The target is a CHC2 zinc finger domain-containing protein from Candidatus Phytoplasma solani, or possibly one domain of it. Its binding site consists mainly of strands and loops, with a nonpolar patch bordered by lysines.

Target sequence: MNQTLTREKIEYVKKNTPVLSLIQELLPNLQIKRKGKNYFSFCPFHSEKIASFCISVEKNIAVCMSYKVGGDSITILQKIKKD

Starting design, a 94-residue minibinder: EEELEENVEFLEDVVPDFLEKLRENGGDGVSAEDIVELMADWIINIYEESGETEEYVEVPFKTEDGEHEIKVHKSQAEDFVEKLREILKKYRED

This is the structural model for those sequences.
């Protein structure tokens, strides 16, 4: 039995995990609003007055436009775990 | 106008730094085109969230010096988005 994830399995999860679902599961109190094909919220990683955390389901990425953090699901998972 | 030129000049400095920092932070799944499209949608959302009485929206950016805001007139919103796209295209050509 393989007790550790291989690099290939990590890359597979990275490509196949919906970033929106990850954010909703790990940050259930985050107020997320749907606008067209994208979702917007306040950034969970810094304080701000304007919602700058953009979640694209189509592209499967999430990026904070003001704080310059984000990426795919693995990147988002790592940022949440560090907080 | 002069405010639009100042805003574009600021973005020309911010956008390259933005893409570089995203890539350094493991943002391999994000292209320059993805950023431009999300910024455009984000700016439009700021306008939609603003009141009808507002002629400006403030667009926040974080830089090495801290948090900054630029003011974009509602009449300039489409021009502003197009300028963002031109900036990112320059990066792809080089």
């Amino acid at each position: 039995m393989n007790q550790t994830l291989t690099r290939e399995k990590i890359e597979y999860v990275k490509k196949n995990t919906p970033v929106l679902s990850l954010i909703q599961e790990l940050l259930p109190n985050l107020q997320i609003k749907r606008k067209g094909k994208n979702y917007f919220s306040f950034c969970p990683f810094h304080s701000e007055k304007i919602a700058s955390f953009c979640i694209s389901v189509e592209k499967n990425i999430a990026v904070c436009m003001s704080y310059k953090v984000g990426g795919d699901s693995i990147t988002i998972l790592q940022k949440i775990k560090k907080d | 106008e002069e405010e639009l030129e100042e805003n574009v000049e600021f973005l020309e400095d911010v956008v390259p730094d933005f893409l570089e920092k995203l890539r350094e932070n493991g943002g391999d799944g994000v292209s320059a085109e993805d950023i431009v499209e999300l910024m455009a949608d984000w700016i439009i959302n700021i306008y939609e969230e603003s009141g009808e009485t507002e002629e400006y929206v403030e667009v926040p950016f974080k830089t090495e010096d801290g948090e900054h805001e630029i003011k974009v007139h509602k009449s300039q919103a489409e021009d502003f988005v197009e300028k963002l796209r031109e900036i990112l295209k320059k990066y792809r050509e080089d």

The binder's first two helices cover target F40, C54, I61, V63 and M65, while its first strand forms a backbone hydrogen bond with target S66. All structures and outcomes here are computed, and none is measured in the laboratory. Each candidate is made from the incumbent, the best design so far, and compared with it.

The first candidate is G27V+E58R. Binder G27, in a loop, grazes target G70, G71 and T75, and E58, in strand 1, grazes target I50. Introducing the pair leaves predicted affinity essentially unchanged. V27 rests against target G71 and T75, but binder L22 and V30 lose packing nearby, which may cancel the added contact.

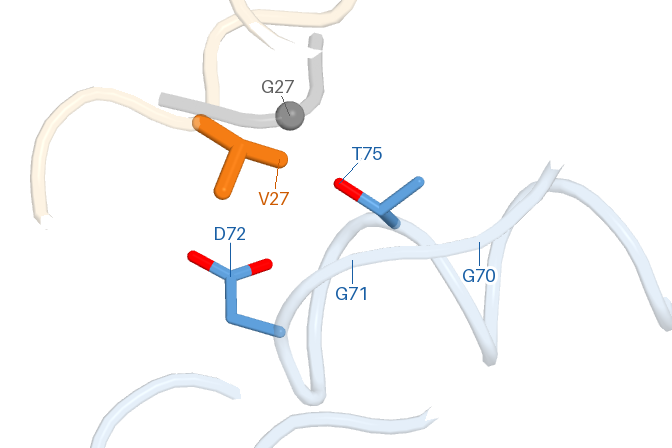
G27V is shown near target G70, G71, D72 and T75, with the old residue in gray, the new one in orange and the target's residues in blue. Only one of the repeated predictions is pictured each time, with dashes for its possible hydrogen bonds; the text goes by what most predictions agree on, which may be fewer bonds.

G27Q+E48Q alters the same loop glycine along with binder E48, which forms a salt bridge from helix 2 to target K35. For this variant, computed affinity holds steady. Q27 hydrogen bonds to target T75, while Q48 has no lasting contact. One polar interaction may replace another, or neither may matter much.

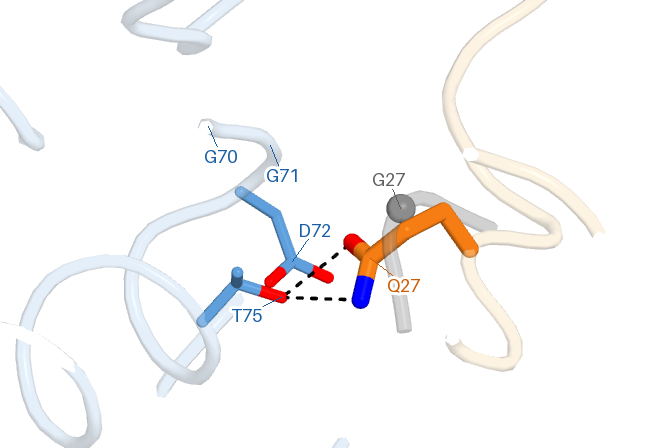
G27Q is shown beside target G70, G71, D72 and T75.

F18N+E67R replaces a helix 1 ring lying against target V63, M65 and K68, and a strand 2 glutamate with no stable target contact. The binder is predicted to end up binding about as well as before. N18 keeps only target K68, and R67 just reaches target S47 and E48. The ring at position 18 appears dispensable here.

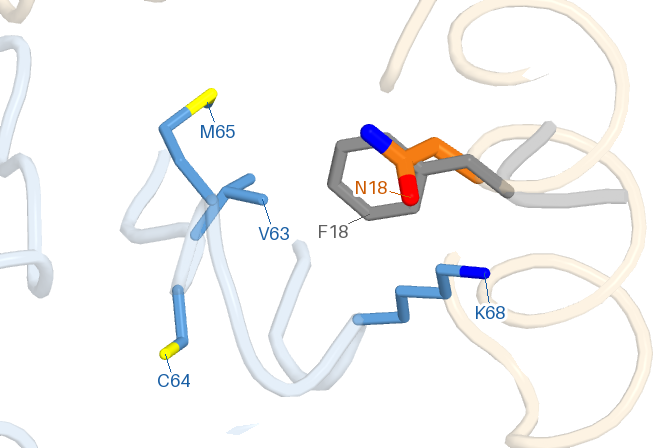
F18N is shown with target V63, C64, M65 and K68.

In W42Y+F61L, the original helix 2 tryptophan covers target F40, S52, C54 and M65 and hydrogen bonds to the backbone of target A51. Binder F61, in strand 1, brushes target M65 and S66. Carrying both changes, the binder is expected to bind like the incumbent. Y42 retains target F40, S52 and M65, and L61 still brushes M65, suggesting that a smaller ring at 42 suffices.

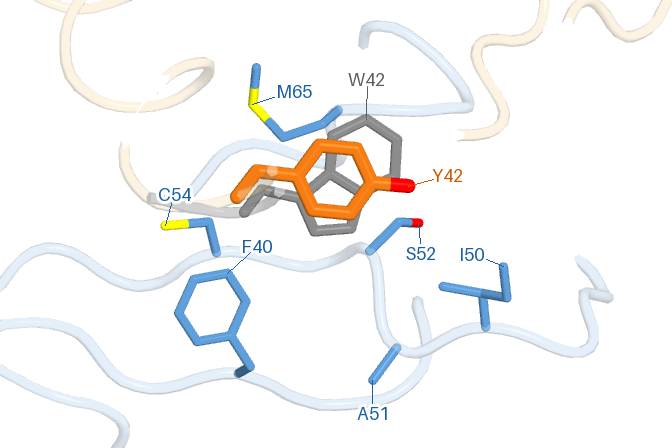
W42Y is shown among target F40, I50, A51, S52, C54 and M65.

N25S+D34G changes a helix 1 asparagine in slight contact with target K68, T75 and K79, and a helix 2 aspartate resting on target K59 and I61. The prediction is neutral for binding. Both new residues only skim the target. Binder L38 gains packing with target N38 and C54, possibly compensating for the lost aspartate.

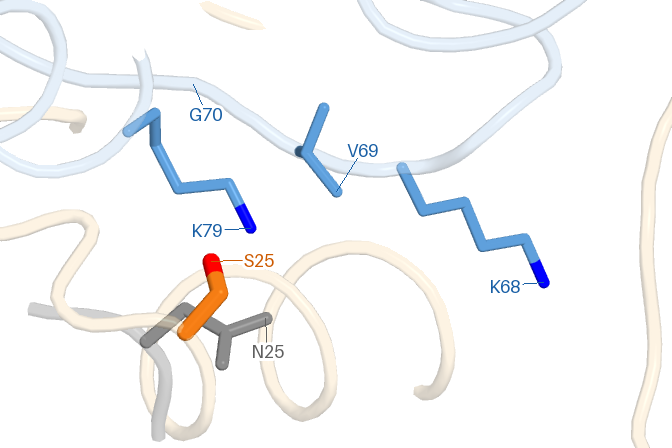
N25S is shown near target K68, V69, G70 and K79.

F18L+G26Q replaces the ring over target V63, M65 and K68, and a loop glycine whose backbone hydrogen bonds to target T75. Introducing these changes has little effect on modelled affinity. L18 keeps target V63 and K68. Q26 makes only glancing contact, but the backbone of binder N25 takes over the bond to T75, so this region seems adaptable.

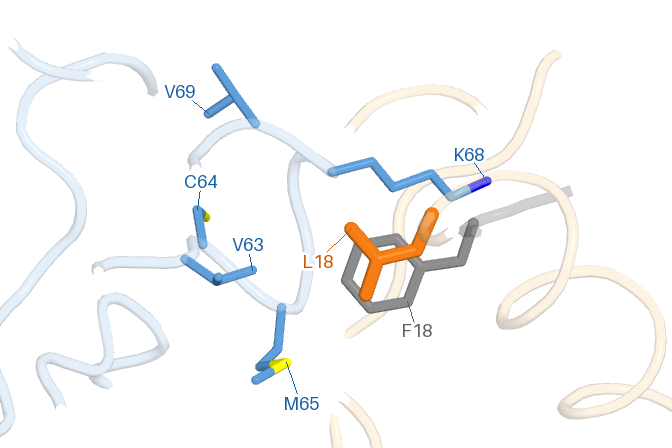
F18L is shown with target V63, C64, M65, K68 and V69.

W42F+N45F changes neighbours on helix 2: the tryptophan spanning target F40 and M65, and an asparagine against target K35 and F40. For this variant, predicted affinity stays level. F42 gains target I50 but loses C54 and the hydrogen bond to A51, while F45 adds packing on target A51. The changes could be individually neutral or could offset each other.

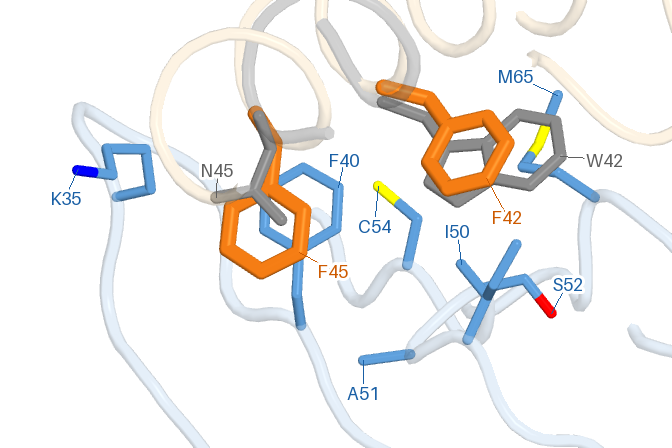
W42F+N45F is shown with target K35, F40, I50, A51, S52, C54 and M65.

D17S+V30A alters a helix 1 aspartate paired with target K68 and a loop valine touching target I61 and G71. The binder ends up with about the same computed affinity. S17 loses steady contact, and A30 keeps only target I61. Binder L22 and N25 now engage target K68, which may explain why the salt bridge is not missed.

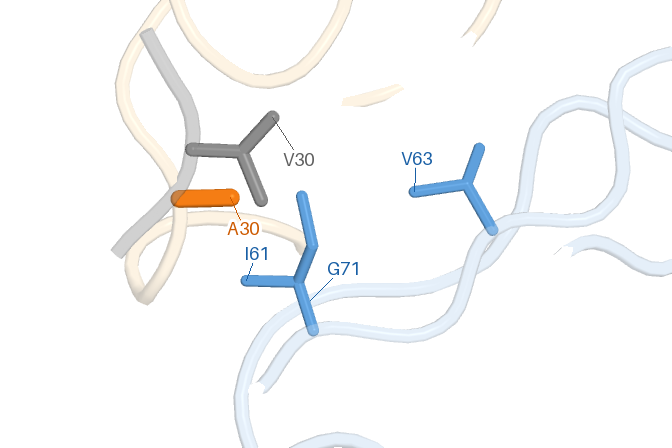
V30A is shown beside target I61, V63 and G71.

N25D+M39L changes the asparagine bordering target K68, T75 and K79, and a helix 2 methionine lying on target M65. With this pair, the binder is predicted to match the incumbent. D25 forms a salt bridge with target K79, and L39 preserves the M65 contact. Charge pairs at an interface's edge compete with water, a plausible reason this one adds little.

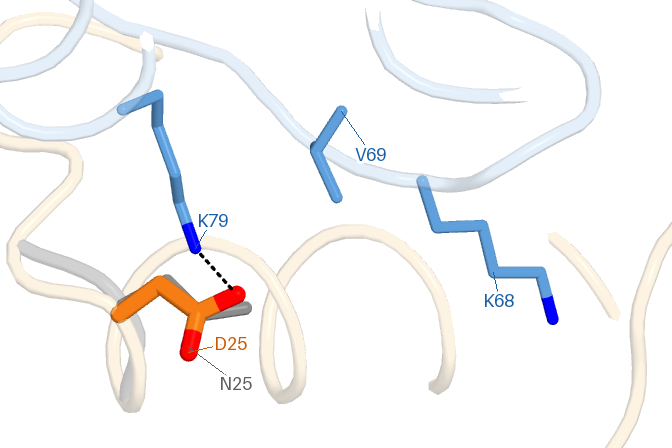
N25D is shown near target K68, V69 and K79.

V14A+V30L replaces two binder valines: V14 in helix 1, which grazes target K68, and V30, against target I61 and G71. By computation, binding neither gains nor loses. A14 has no persistent contact, and L30 keeps the valine's partners. Position 30 apparently accepts nonpolar side chains of several sizes.

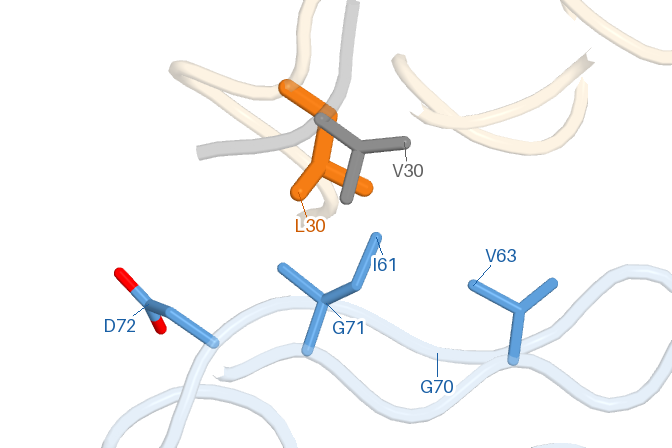
V30L is shown with target I61, V63, G70, G71 and D72.

D41N+E48Q converts two helix 2 acids to amides. Binder D41 hydrogen bonds to target N38, and binder E48 pairs with target K35. Introducing the amides leaves expected affinity about where it was, and the starting design remains the incumbent. N41 still leans on target N38, while Q48 scarcely reaches K35. Neither negative charge seems essential.

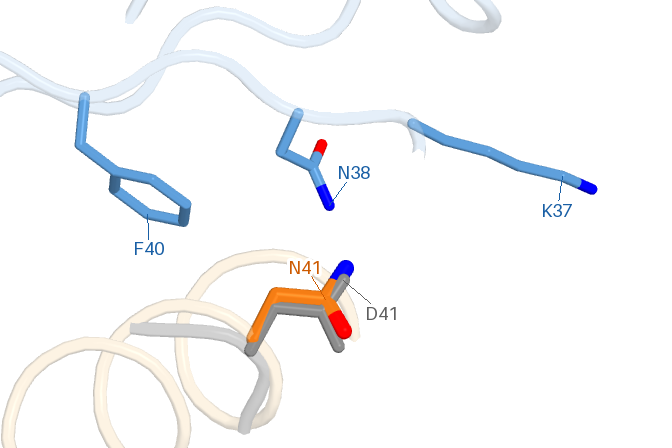
D41N is shown beside target K37, N38 and F40.

K21F+N45F replaces a helix 1 lysine that grazes target K68 and the asparagine against target K35 and F40. For this variant, predicted affinity improves, and it becomes the incumbent. F21 lies against target K68 and V69, and F45 against target K33, K35 and F40. The binder shifts, bringing its L22 onto target I61 and its N25 backbone into hydrogen bonds with target D72 and T75.

Aromatic rings can pack along the hydrocarbon stems of lysines, and removing binder K21 may also ease repulsion from target K68. Because N45F was neutral alongside W42F, K21F is a tempting explanation, but neither change is tested alone.

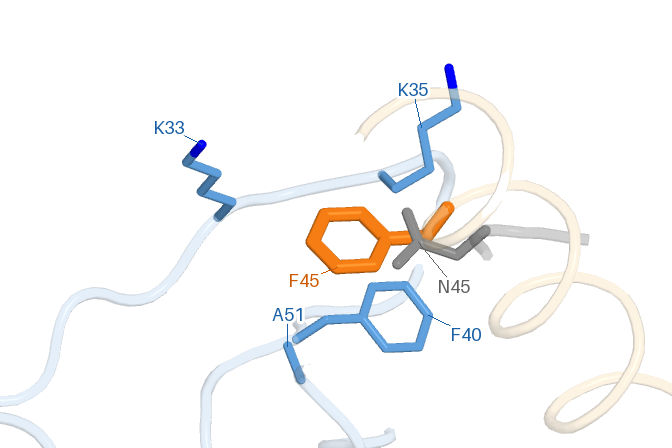
N45F is shown with target K33, K35, F40 and A51.

F45L+E49S changes the new ring over target K33, K35 and F40, and a helix 2 glutamate paired with target K33. The binder is expected to end up binding about as well as before, so the incumbent stands. L45 keeps only target F40, and S49 hardly meets K33. Neither the ring nor the salt bridge appears necessary in this setting.

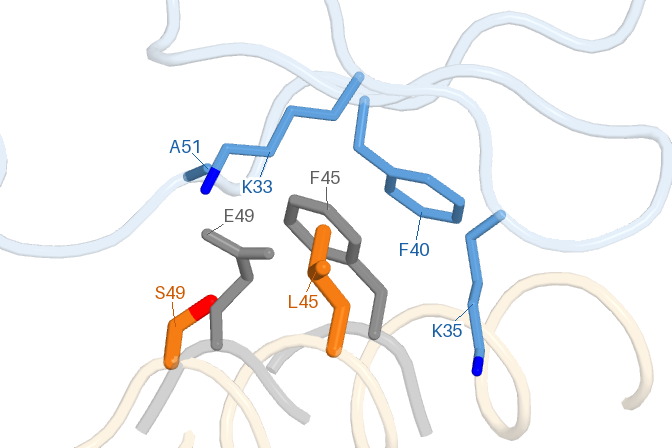
F45L+E49S is shown near target K33, K35, F40 and A51.

D17Q+K62L alters the aspartate paired with target K68 and a strand 1 lysine that touches target Y67 and bonds, backbone to backbone, with target S66. Carrying these changes, the binder is modelled as binding like the incumbent. Q17 hydrogen bonds to target K68, and L62 keeps both of the lysine's interactions, presumably because neither requires a charge.

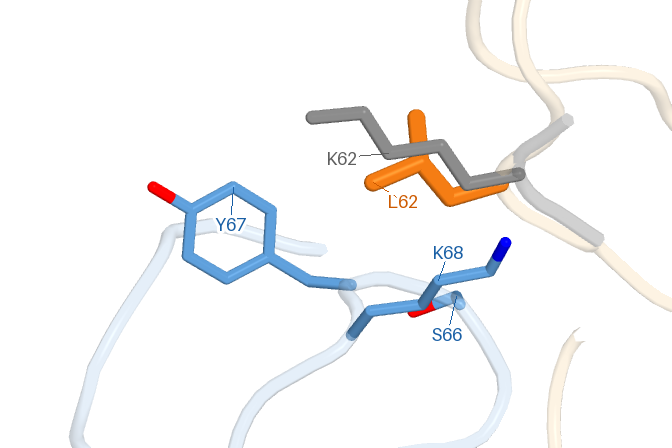
K62L is shown beside target S66, Y67 and K68.

F18T+E37L replaces the ring on target V63, M65 and K68, and a helix 2 glutamate that now pairs with target K37. The predicted effect on binding is negligible. T18 hydrogen bonds to target K68, and L37 has no steady partner. The binder shifts, with its L22 returning to target V69 and G70, suggesting that helix 1 has more than one comparable placement.

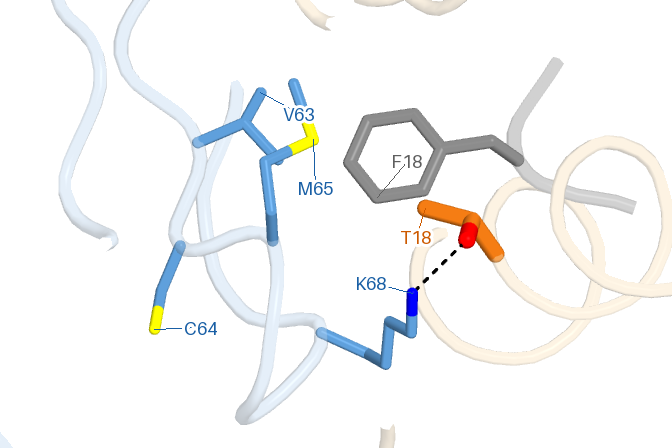
F18T is shown with target V63, C64, M65 and K68.

W42Y+E67R changes the tryptophan that covers target F40, S52, C54 and M65 and bonds to A51, along with the unengaged strand 2 glutamate. Introducing the pair increases predicted affinity, and both changes join the incumbent. Y42 keeps the tryptophan's packing partners without its hydrogen bond, and binder R67 forms a salt bridge with target E48. In strand 1, binder F61 settles onto target M65, and the backbone bond of K62 moves from target S66 to M65.

The new charge pair and the reseated strand plausibly account for the gain. Each change appeared earlier in a neutral candidate, so the benefit may depend on their combination or on the phenylalanines already adopted.

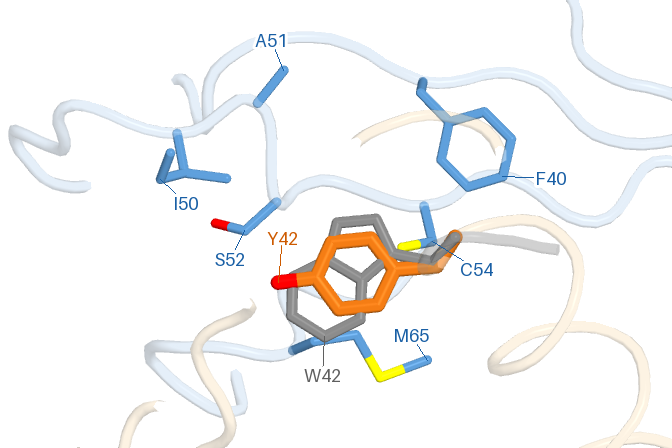
W42Y is shown among target F40, I50, A51, S52, C54 and M65.

L38M+M39H changes adjacent helix 2 residues. Binder L38 sits against target N38, C54 and M65, and binder M39 against target M65. For this variant, computed affinity declines sharply, and the incumbent is kept. M38 spreads across target C54, S56, I61, V63 and M65, and H39 still touches M65. However, the binder shifts: its F18 and F21 leave target V63, and F21 also leaves V69. The longer side chain at 38 may displace helix 1, or polar histidine may suit the nonpolar patch poorly.

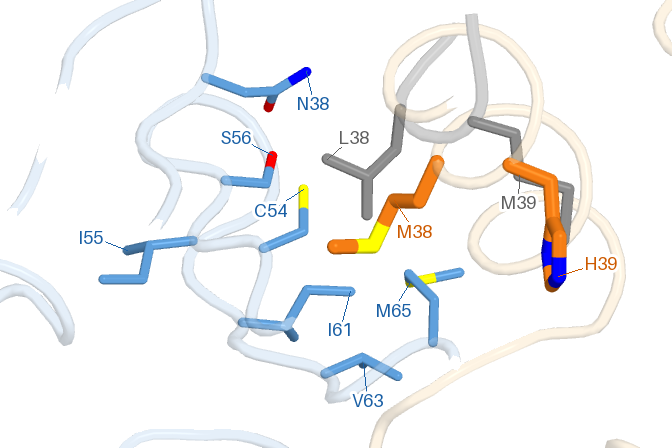
L38M+M39H is shown with target N38, C54, I55, S56, I61, V63 and M65.

F45I+F61L replaces the binder's ring over target K33, K35 and F40, and its ring on target M65. The binder is predicted to end up binding far worse, and neither change is kept. I45 touches only target F40, while L61 still meets M65. Contacts alone do not explain the drop, since L45 lost the same partners and F61L was tolerated earlier. Beta-branched isoleucine may fit the helix less well than leucine, or F61 may matter more now that strand 1 has reseated.

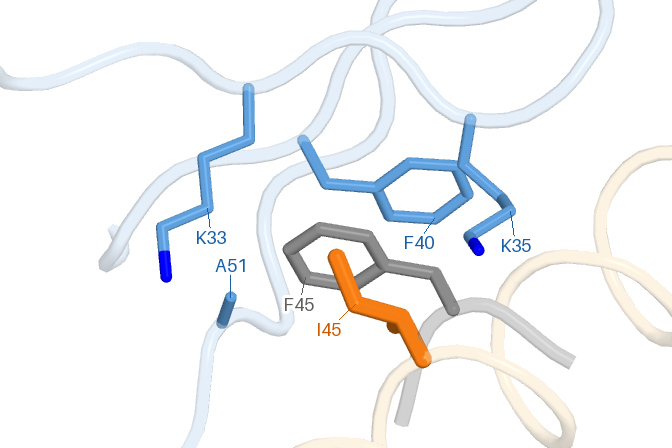
F45I is shown near target K33, K35, F40 and A51.

V14S+L38M changes a helix 1 valine that now has no steady target contact, and the leucine against target N38, C54 and M65. The prediction is a large loss for binding, and the incumbent stays. S14 remains unengaged, M38 keeps only target C54, and binder M39 loses target M65. Both candidates containing L38M fare badly, which points to a need for leucine's shape, although serine at 14 could also disturb the binder's own fold.

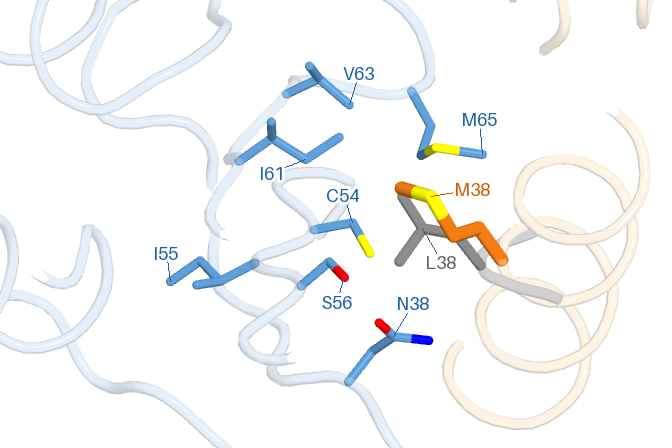
L38M is shown with target N38, C54, I55, S56, I61, V63 and M65.

The best design overall is K21F+W42Y+N45F+E67R. It is predicted to bind far better than the starting design, and its interface is modelled with confidence.

Final sequence: EEELEENVEFLEDVVPDFLEFLRENGGDGVSAEDIVELMADYIIFIYEESGETEEYVEVPFKTEDGRHEIKVHKSQAEDFVEKLREILKKYRED

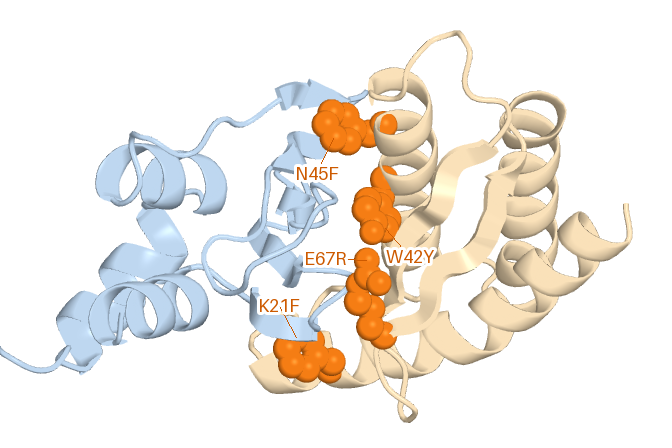
The final complex is shown with the target in pale blue, the binder in pale orange and the side chains of K21F+W42Y+N45F+E67R as orange spheres.

The predictions favor a binder that covers the target's nonpolar patch with closely fitting side chains. At the centre, that means leucine at binder position 38, methionine or leucine at 39 and an aromatic ring at 42, together covering target F40, C54 and M65. On the flanks, they favor phenylalanines at 21 and 45, lying along target K68 and along target K33 and K35 respectively. They also favor strand 1 held against target M65 by binder F61 and the backbone of residue 62, with arginine at 67 reaching target E48. The gains come in pairs, F21 with F45 and Y42 with R67, so no single change earns the credit.

Binder positions 17, 18, 25, 27 and 30 tolerate the substitutions tried, and several peripheral salt bridges can be removed at little predicted cost. The changes to avoid are L38M, at least alongside a polar residue at 14 or 39, and F45I together with F61L.